Worked Example: Swapping Residues on a Minibinder for an SDR Family Oxidoreductase

The surface in question is a shallow, mostly greasy patch on an SDR family oxidoreductase from Francisella tularensis, a member of a large group of enzymes that typically use NAD or NADP. One side is a target helix that offers Asp63, Ile66, Lys67, Phe70 and Val71. Beside it runs an exposed strand, Ala82 to His85, reached through a loop that includes Trp77, Gly79, Leu80 and Asp81. Ser16 and Ile20 lie at the far edge.

The target sequence, which may be one domain of the protein: AGKKIIITGLLSNMSSAYGIAKAMHREGAELAFTYVGQFKVRVEKLCAEFNPAAVLPCDVTCDKEIKVLFVELGKVWDGLDAIVHS

The binder is a minibinder of 68 residues. Its first helix lies against the target's helix, and its first strand pairs with the exposed target strand through backbone hydrogen bonds. A loop containing Phe32 joins the two.

The starting binder: QNVKVKVSDEDRRIARLMLKYALENVGISDKFILIIEAYDEDGNERVLVVFYVDPKTGEIKEVAYFPQ

Modelled complex:
């Protein structure tokens, strides 16, 4: 119900991240997702049903990319209710 | 069998960094939660670890576990 949630690690419809996304979307949450490199198209296709507010690159092993992720997310949202790290 | 869960040091580091930048750049709500996918000690079952965070300090207040 208006919650703002960013989800990392969505790589398949069998992942915990996908299940979380479905449940939160059903409850009316706004969702954002991350992808790494060549998986951009895969993640975009998987998350399309959730009408995401943002789909952003982030390799979570790279500290600079994590910072950039949240800088960009702050341009889209003013406040965050959850982070899902898969 | 009792399920014990350990979040790796790497995942803890990543989560803390994410929380830091979320606080600095986006802001977090009063009931903010951080969810990490982890495994039991044996590495056999996925478990969701939910961290409840104090929005004023960024410190973790409570931890809850949800089996998959």
């Amino acid at each position: 119900a208006g919650k703002k949630i960013i989800i990392t690690g969505l790589l398949s419809n069998m992942s915990s991240a996908y299940g979380i996304a479905k449940a939160m979307h059903r409850e009316g949450a706004e969702l954002a997702f991350t992808y790494v490199g060549q998986f951009k198209v895969r993640v975009e296709k998987l998350c399309a049903e959730f009408n995401p507010a943002a789909v952003l690159p982030c390799d979570v092993t790279c500290d600079k990319e994590i910072k950039v992720l949240f800088v960009e997310l702050g341009k889209v949202w003013d406040g965050l209710d959850a982070i899902v790290h898969s | 069998q009792n399920v014990k869960v350990k979040v790796s040091d790497e995942d803890r580091r990543i989560a803390r960094l994410m929380l830091k930048y979320a606080l600095e750049n986006v802001g977090i709500s009063d009931k903010f939660i951080l969810i990490i996918e982890a495994y039991d000690e044996d590495g056999n079952e996925r478990v969701l670890v939910v961290f409840y965070v104090d929005p004023k300090t960024g410190e973790i207040k409570e931890v809850a576990y949800f089996p998959q």

Structures and outcomes alike were computed by a structural model; they are likely, but no experiment has verified them.

Each candidate below carried one swap and was compared with the running best, which at first was the starting binder. A swap was carried forward only if its candidate became the new running best.

1. The modeled complex suggested that M18L, versus the running best, did not noticeably change binding to the target. Met18, on the binder's helix, packed against the target's Val60, Phe70 and Ile83. Leu18 kept Phe70 and Ile83 but exchanged Val60 for His85, while the binder's Glu37 gained a hydrogen bond to Ser86. Both side chains are nonpolar and similar in size, which probably explains the small effect. The running best was unchanged.

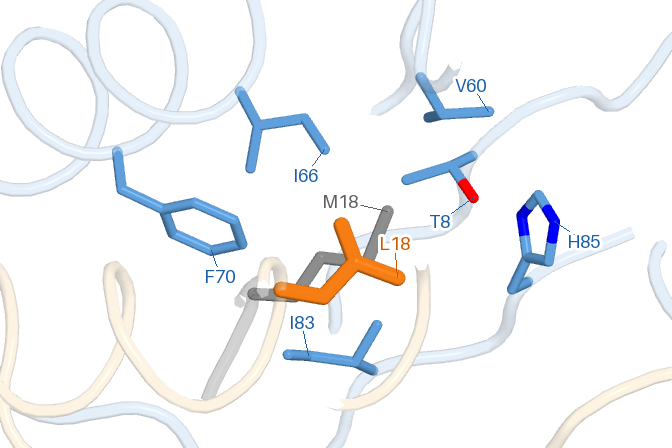
M18L in close-up, with the old side chain in gray, the new one in orange and target residues, including Val60, Phe70, Ile83 and His85, in blue. These views use one predicted model apiece and draw its polar contacts as dashes; the description keeps to bonds found in a majority of the models.

2. With G43T, this binder was predicted to grip the target better. Position 43 sits in the loop between the binder's first two strands, and neither Gly43 nor Thr43 made a steady contact with the target. The contacts therefore do not explain the gain. One possibility is indirect: glycine is the most flexible residue, so threonine may have steadied the loop. G43T was carried forward, and this candidate became the running best.

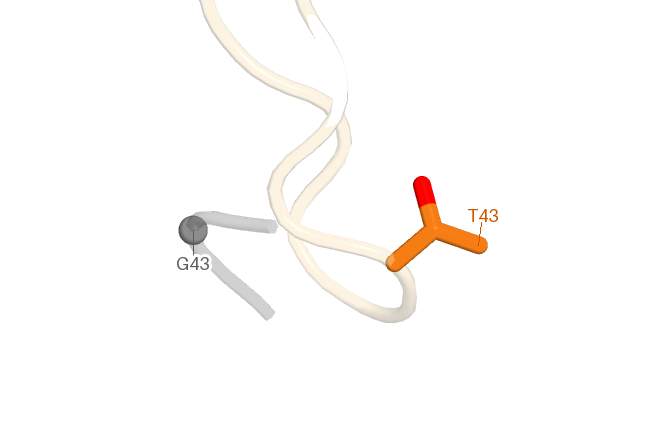
G43T in close-up, with the old binder laid onto the new pose and no target residue close enough to be drawn.

3. Evaluated Y21E. This binder was predicted to bind about as strongly as the running best. Tyr21, on the helix, packed against the target's Ile66, Lys67 and Phe70. Glu21 lost Ile66, kept the other two and formed a salt bridge with Lys67, as opposite charges can. The aromatic ring was apparently not essential at this spot. The swap was not kept.

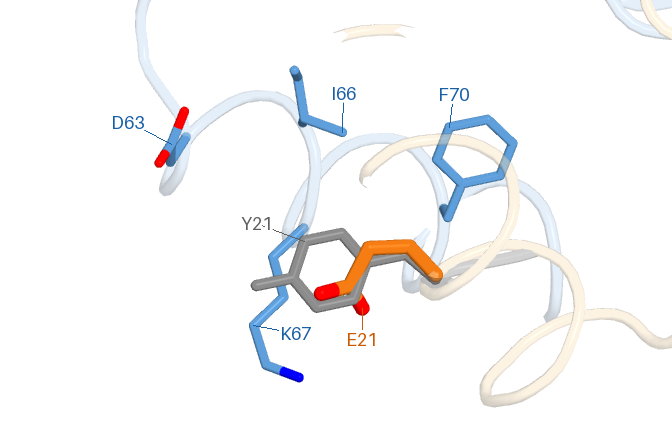
Y21E in close-up, with target residues Asp63, Ile66, Lys67 and Phe70.

4. Here's the takeaway for E37S: predicted binding deteriorated. Glu37, on the binder's first strand, had a side chain that packed against the target's Ser16 and hydrogen-bonded to it, while its backbone bonded with that of His85. Ser37 kept the backbone bond but lost Ser16, touching Ser86 instead. The binder's Gln68 picked up a hydrogen bond to Ser16, evidently without making up the difference. Serine's shorter side chain probably cost the binder a useful polar contact. The running best stood.

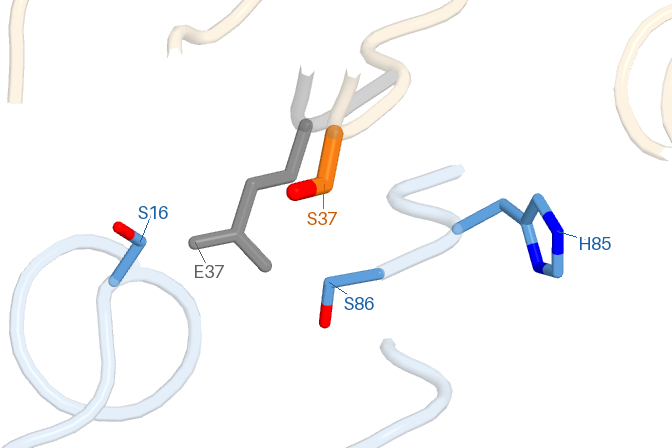
E37S in close-up, with target residues Ser16, His85 and Ser86.

5. The modeled complex suggested that I35V, versus the running best, left binding to the target about the same. Ile35 lies in the middle of the pairing strand, where its backbone bonded with Ile83 and His85 and its side chain packed on Val84. Val35 did all of this too. Valine is only slightly smaller and equally nonpolar, so little was likely to change. The swap was set aside.

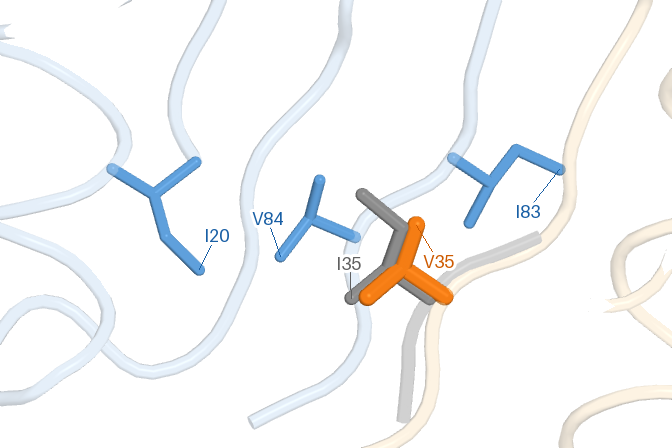
I35V in close-up, with target residues Ile20, Ile83 and Val84.

6. With F32P, this binder was predicted to grip the target far worse. Phe32, in the loop between helix and strand, packed across the target's Leu80, Asp81, Ala82 and Ile83. Pro32 kept only a marginal touch on Asp81, and the neighboring Ile33 lost its packing on Ala82. The likeliest reason is size: proline is much smaller than phenylalanine and left most of that nonpolar surface uncovered. Phe32 stayed in the running best.

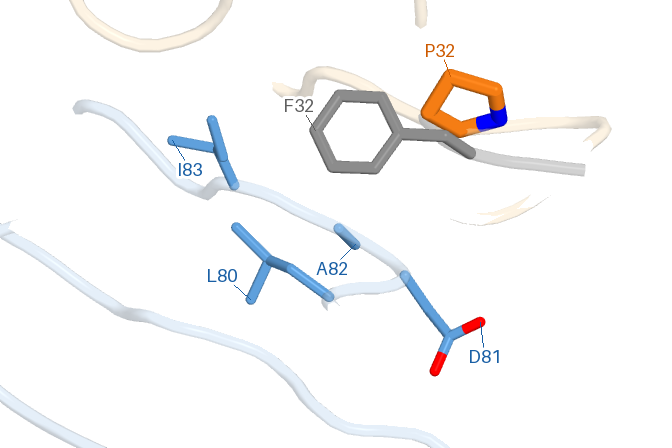
F32P in close-up, with target residues Leu80, Asp81, Ala82 and Ile83.

7. Evaluated Y21W. This binder was predicted to bind about as strongly as the running best. Tyr21 packed on the target's Ile66, Lys67 and Phe70, and Trp21 packed on the same three. One large aromatic side chain replaced another, so the similar result is unsurprising; the extra bulk of tryptophan apparently bought nothing. Tyr21 was retained.

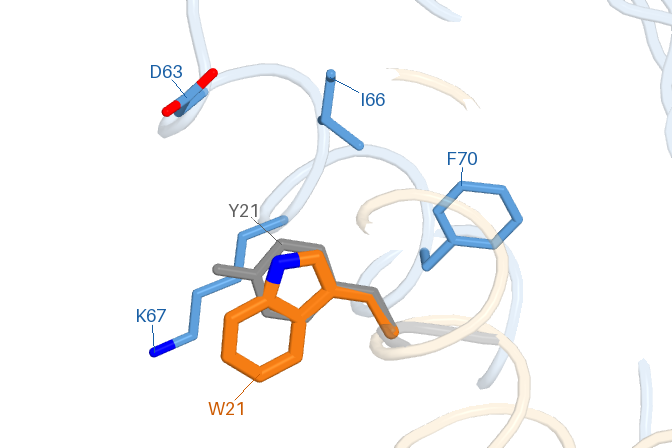
Y21W in close-up, with target residues Asp63, Ile66, Lys67 and Phe70.

8. Here's the takeaway for E37Q: predicted binding deteriorated. Glutamine is nearly the same size as glutamate but carries no charge. Gln37 kept the backbone bond with the target's His85, yet it lost both the hydrogen bond and the packing that Glu37 had made with Ser16, and it rested on Ser86 instead. As with serine at this position, the missing Ser16 contact is a plausible cause. The running best kept its glutamate.

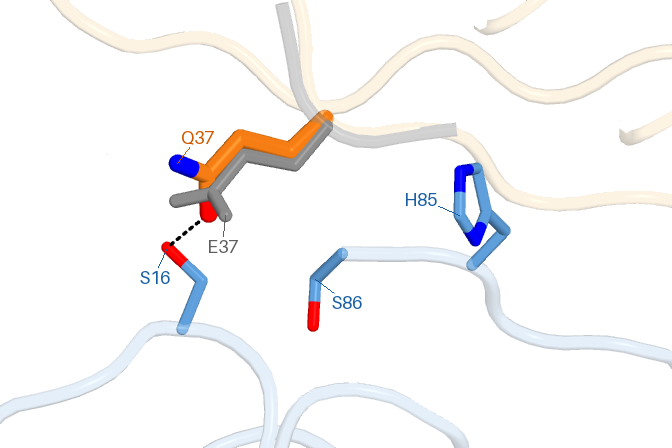
E37Q in close-up, with target residues Ser16, His85 and Ser86.

9. The modeled complex suggested that D11H, versus the running best, loosened binding to the target. Asp11, near the start of the helix, packed on the target's His85 and hydrogen-bonded to it. His11 made only slight contact there, and no hydrogen bond. Losing that polar link probably contributed to the weaker result. The swap was dropped.

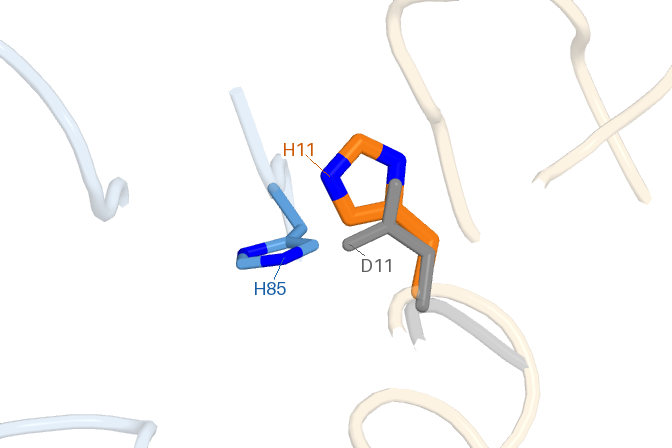
D11H in close-up, with target residue His85.

10. With I14V, this binder was predicted to grip the target about the same. Ile14, on the helix, packed on the target's Val60. Val14 touched Val60, Ile66 and His85, and the side chain of the binder's Arg13 gained a hydrogen bond to the backbone of Val60. Against that, Asp11 lost its packing on His85 and Met18 its packing on Val60. The swap preserved a compact nonpolar side chain, and the gains and losses around it may have roughly canceled. Ile14 remained.

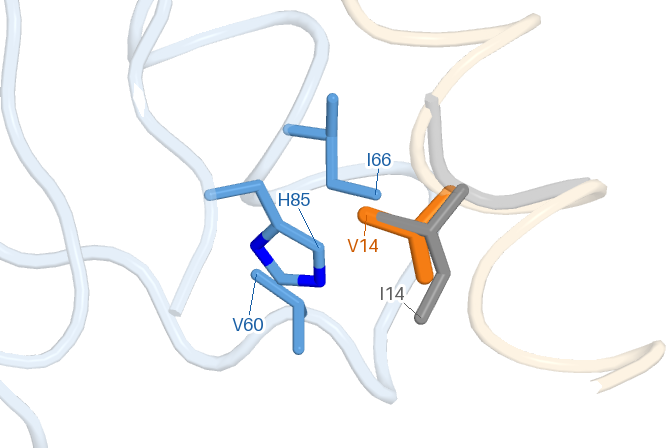
I14V in close-up, with target residues Val60, Ile66 and His85.

11. Evaluated Y21M. This binder was predicted to bind about as strongly as the running best. Met21 kept the packing on the target's Lys67 and Phe70 that Tyr21 had made, but gave up Ile66. A flexible nonpolar chain seemingly served here about as well as an aromatic ring. The running best did not change.

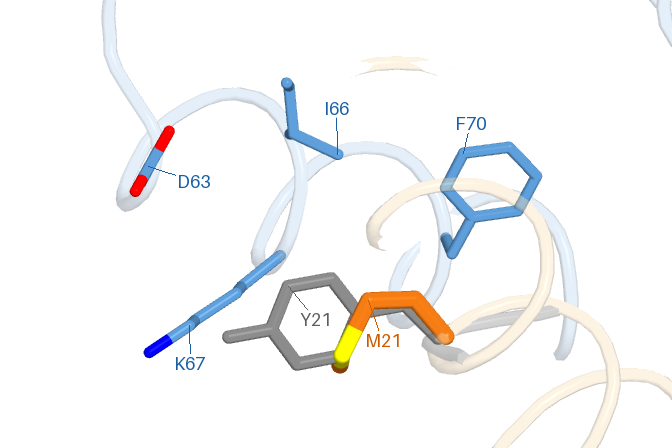
Y21M in close-up, with target residues Asp63, Ile66, Lys67 and Phe70.

12. Here's the takeaway for I28K: predicted binding deteriorated. Position 28 lies in the loop just after the helix, where both Ile28 and Lys28 came only marginally close to the target's Leu80. The visible losses were next door: Ser29 lost its backbone hydrogen bond with Leu80 and its packing on Asp81, and Ile33 lost its packing on Ala82. A charged side chain may sit poorly in this largely nonpolar stretch. Ile28 was kept.

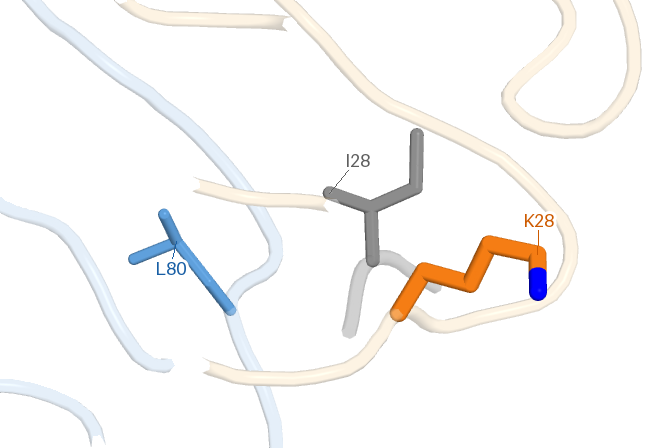
I28K in close-up, with target residue Leu80.

13. The modeled complex suggested that I28L, versus the running best, tightened binding to the target. Leu28, like Ile28, only grazed the target's Leu80. Elsewhere, Met18 gained packing on His85, and the side chain of Ser29 gained a hydrogen bond to the backbone of Leu80. Yet Asp11 lost its hydrogen bond and packing with His85, and Ile33 lost Ala82. With contacts moving both ways, the improvement has no clear explanation in them. I28L joined G43T in the running best.

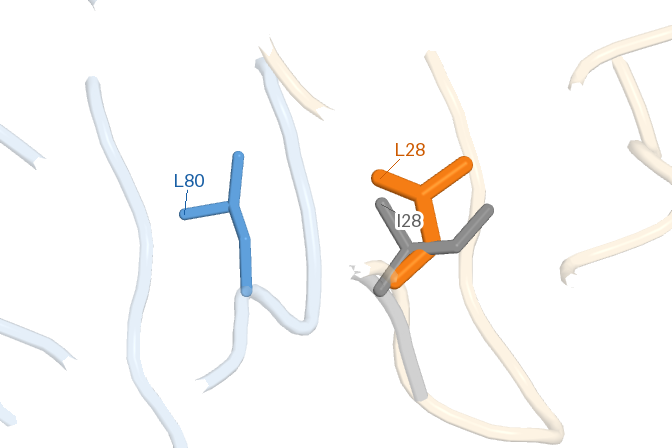
I28L in close-up, with target residue Leu80.

14. With A22Q, this binder was predicted to grip the target worse. Ala22, on the helix, packed on the target's Phe70. Gln22 reached both Phe70 and Leu80, and Asp11 and Ile14 gained contacts with His85, including a hydrogen bond from Asp11. But Asn25 and Val26 both lost their packing on Phe70, and Met18 lost His85. The longer, polar side chain probably crowded a spot that suits a small one. Ala22 stayed.

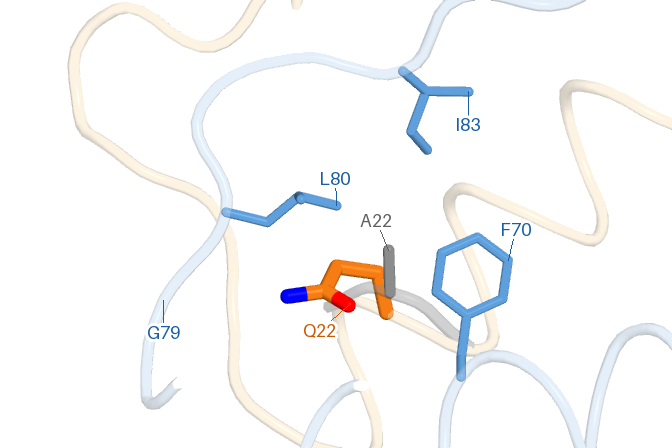
A22Q in close-up, with target residues Phe70, Gly79, Leu80 and Ile83.

15. Evaluated I36L. This binder was predicted to bind more weakly than the running best. On the first strand, Ile36 and Leu36 both packed on the target's His85. Ile14 also gained His85, and Gln68 gained a hydrogen bond to Ser16. In exchange, Glu37 lost its hydrogen bond to Ser86, and the side chain of Arg46 lost one to the backbone of Met14. The two residues are equally large and nonpolar, so the difference in branching may have disturbed these neighbors. The swap was rejected.

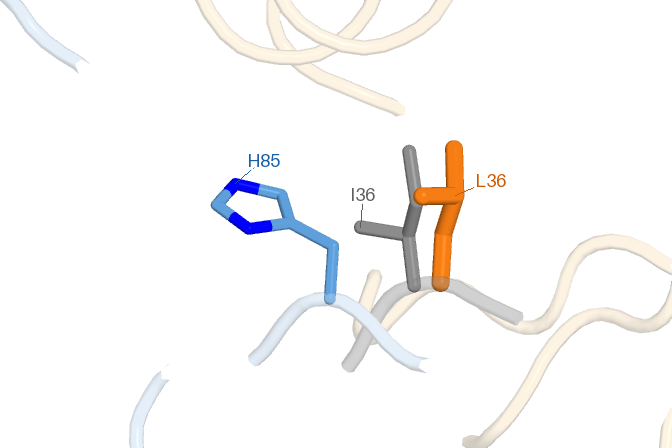
I36L in close-up, with target residue His85.

16. Here's the takeaway for Y21E, now tested alongside Thr43 and Leu28: predicted binding held steady. Glu21 again traded packing on the target's Ile66 for a salt bridge with Lys67, while keeping contact with Lys67 and Phe70. This time the side chain of Ser29 also lost its hydrogen bond to the backbone of Leu80. The similar result in both backgrounds suggests that position 21 is tolerant. The running best kept Tyr21.

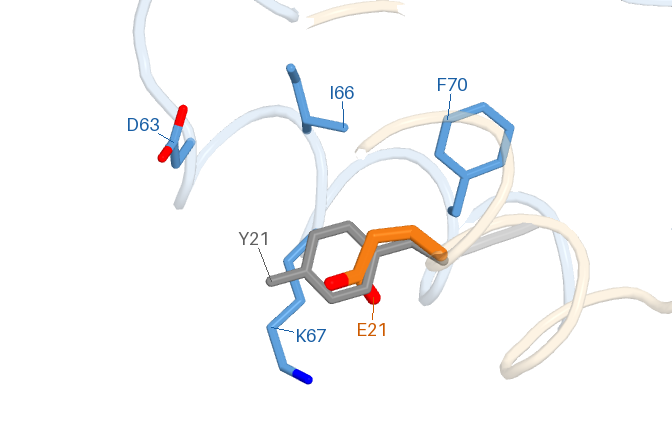
Y21E in close-up on the updated binder, with target residues Asp63, Ile66, Lys67 and Phe70.

17. The modeled complex suggested that E37P, versus the running best, did not appreciably change binding to the target. In this background Glu37 bonded through its side chain to the target's Ser86 rather than Ser16, and through its backbone to His85. Pro37 made neither bond, but packed on Ser16 and Val84, and Gln68 gained a hydrogen bond to Ser16. These new contacts may have offset the lost ones. Glu37 was retained.

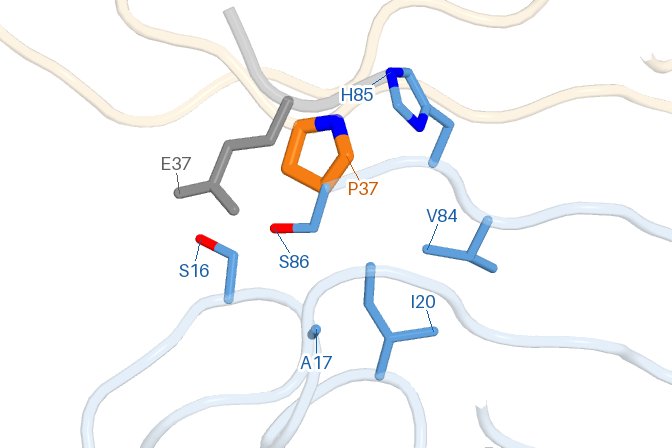
E37P in close-up, with target residues Ser16, Ala17, Ile20, Val84, His85 and Ser86.

18. With E10R, this binder was predicted to grip the target about the same. Glu10, near the start of the helix, had no steady contact with the target, and Arg10 only skimmed Thr61. Arg46 gained a hydrogen bond to Ser16. Even a reversal of charge probably matters little where the side chain hardly meets the target. The swap was not adopted.

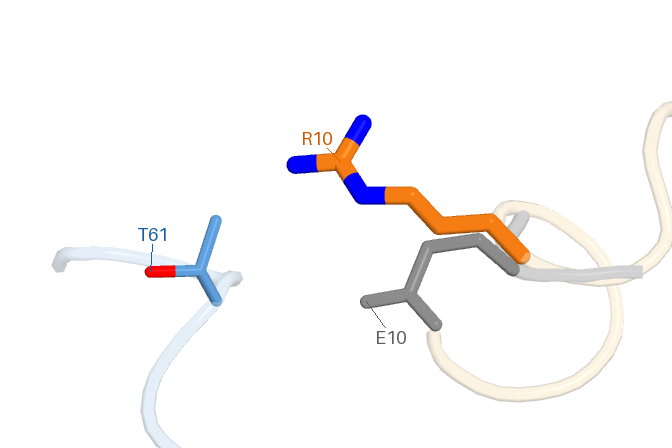
E10R in close-up, with target residue Thr61.

19. Evaluated Y21R. This binder was predicted to bind about as strongly as the running best. Arg21 packed on the same target residues as Tyr21, namely Ile66, Lys67 and Phe70, but brought a positive charge close to that of Lys67. The retained packing may have compensated for the repulsion. Tyr21 stayed in place.

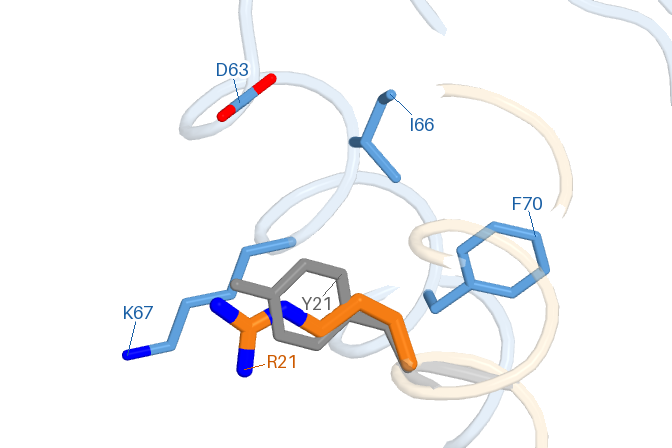
Y21R in close-up, with target residues Asp63, Ile66, Lys67 and Phe70.

The overall best was therefore the binder carrying G43T + I28L, predicted to bind far better than the starting one. Each swap was favored when it was added, though neither made a substantial contact of its own with the target.

The best binder: QNVKVKVSDEDRRIARLMLKYALENVGLSDKFILIIEAYDEDTNERVLVVFYVDPKTGEIKEVAYFPQ

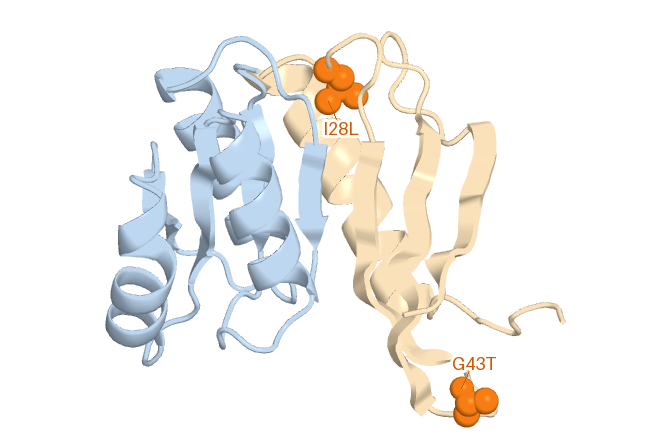
The whole complex, with the target in pale blue, the binder in pale orange and the side chains at positions 43 and 28 as orange spheres.

What this target wants from a binder, according to these predictions, is first a nonpolar face that covers Phe70, Leu80 and Ile83. Phe32 is the clearest case: a large aromatic side chain is favored there, and proline is to be avoided. On the helix, position 22 favors small alanine over glutamine, while positions 14 and 18 accepted a close nonpolar substitute. Position 21 accepted glutamate, tryptophan, methionine and arginine without clear gain or loss, so it is a place for adjusting other properties rather than for seeking affinity.

Second, the target's exposed strand wants a partner strand. Valine served as well as isoleucine at position 35, but leucine was disfavored at 36. At position 37, serine and glutamine were disfavored when glutamate held Ser16, whereas proline was tolerated later, when it did not; glutamate is the safer choice, with some doubt. Aspartate was favored over histidine at position 11, although I28L improved the prediction even as Asp11 lost its bond to His85, so that contact is not indispensable. The salt bridge between the binder's Arg13 and the target's Asp63 persisted in the best binder but was never tested by a swap.

Finally, residues with little or no direct contact deserve attention. In the loop at position 28, leucine was favored over isoleucine and lysine was disfavored; at position 43, threonine was favored over glycine. The contacts do not settle why, so these two preferences are better treated as observations to test than as rules.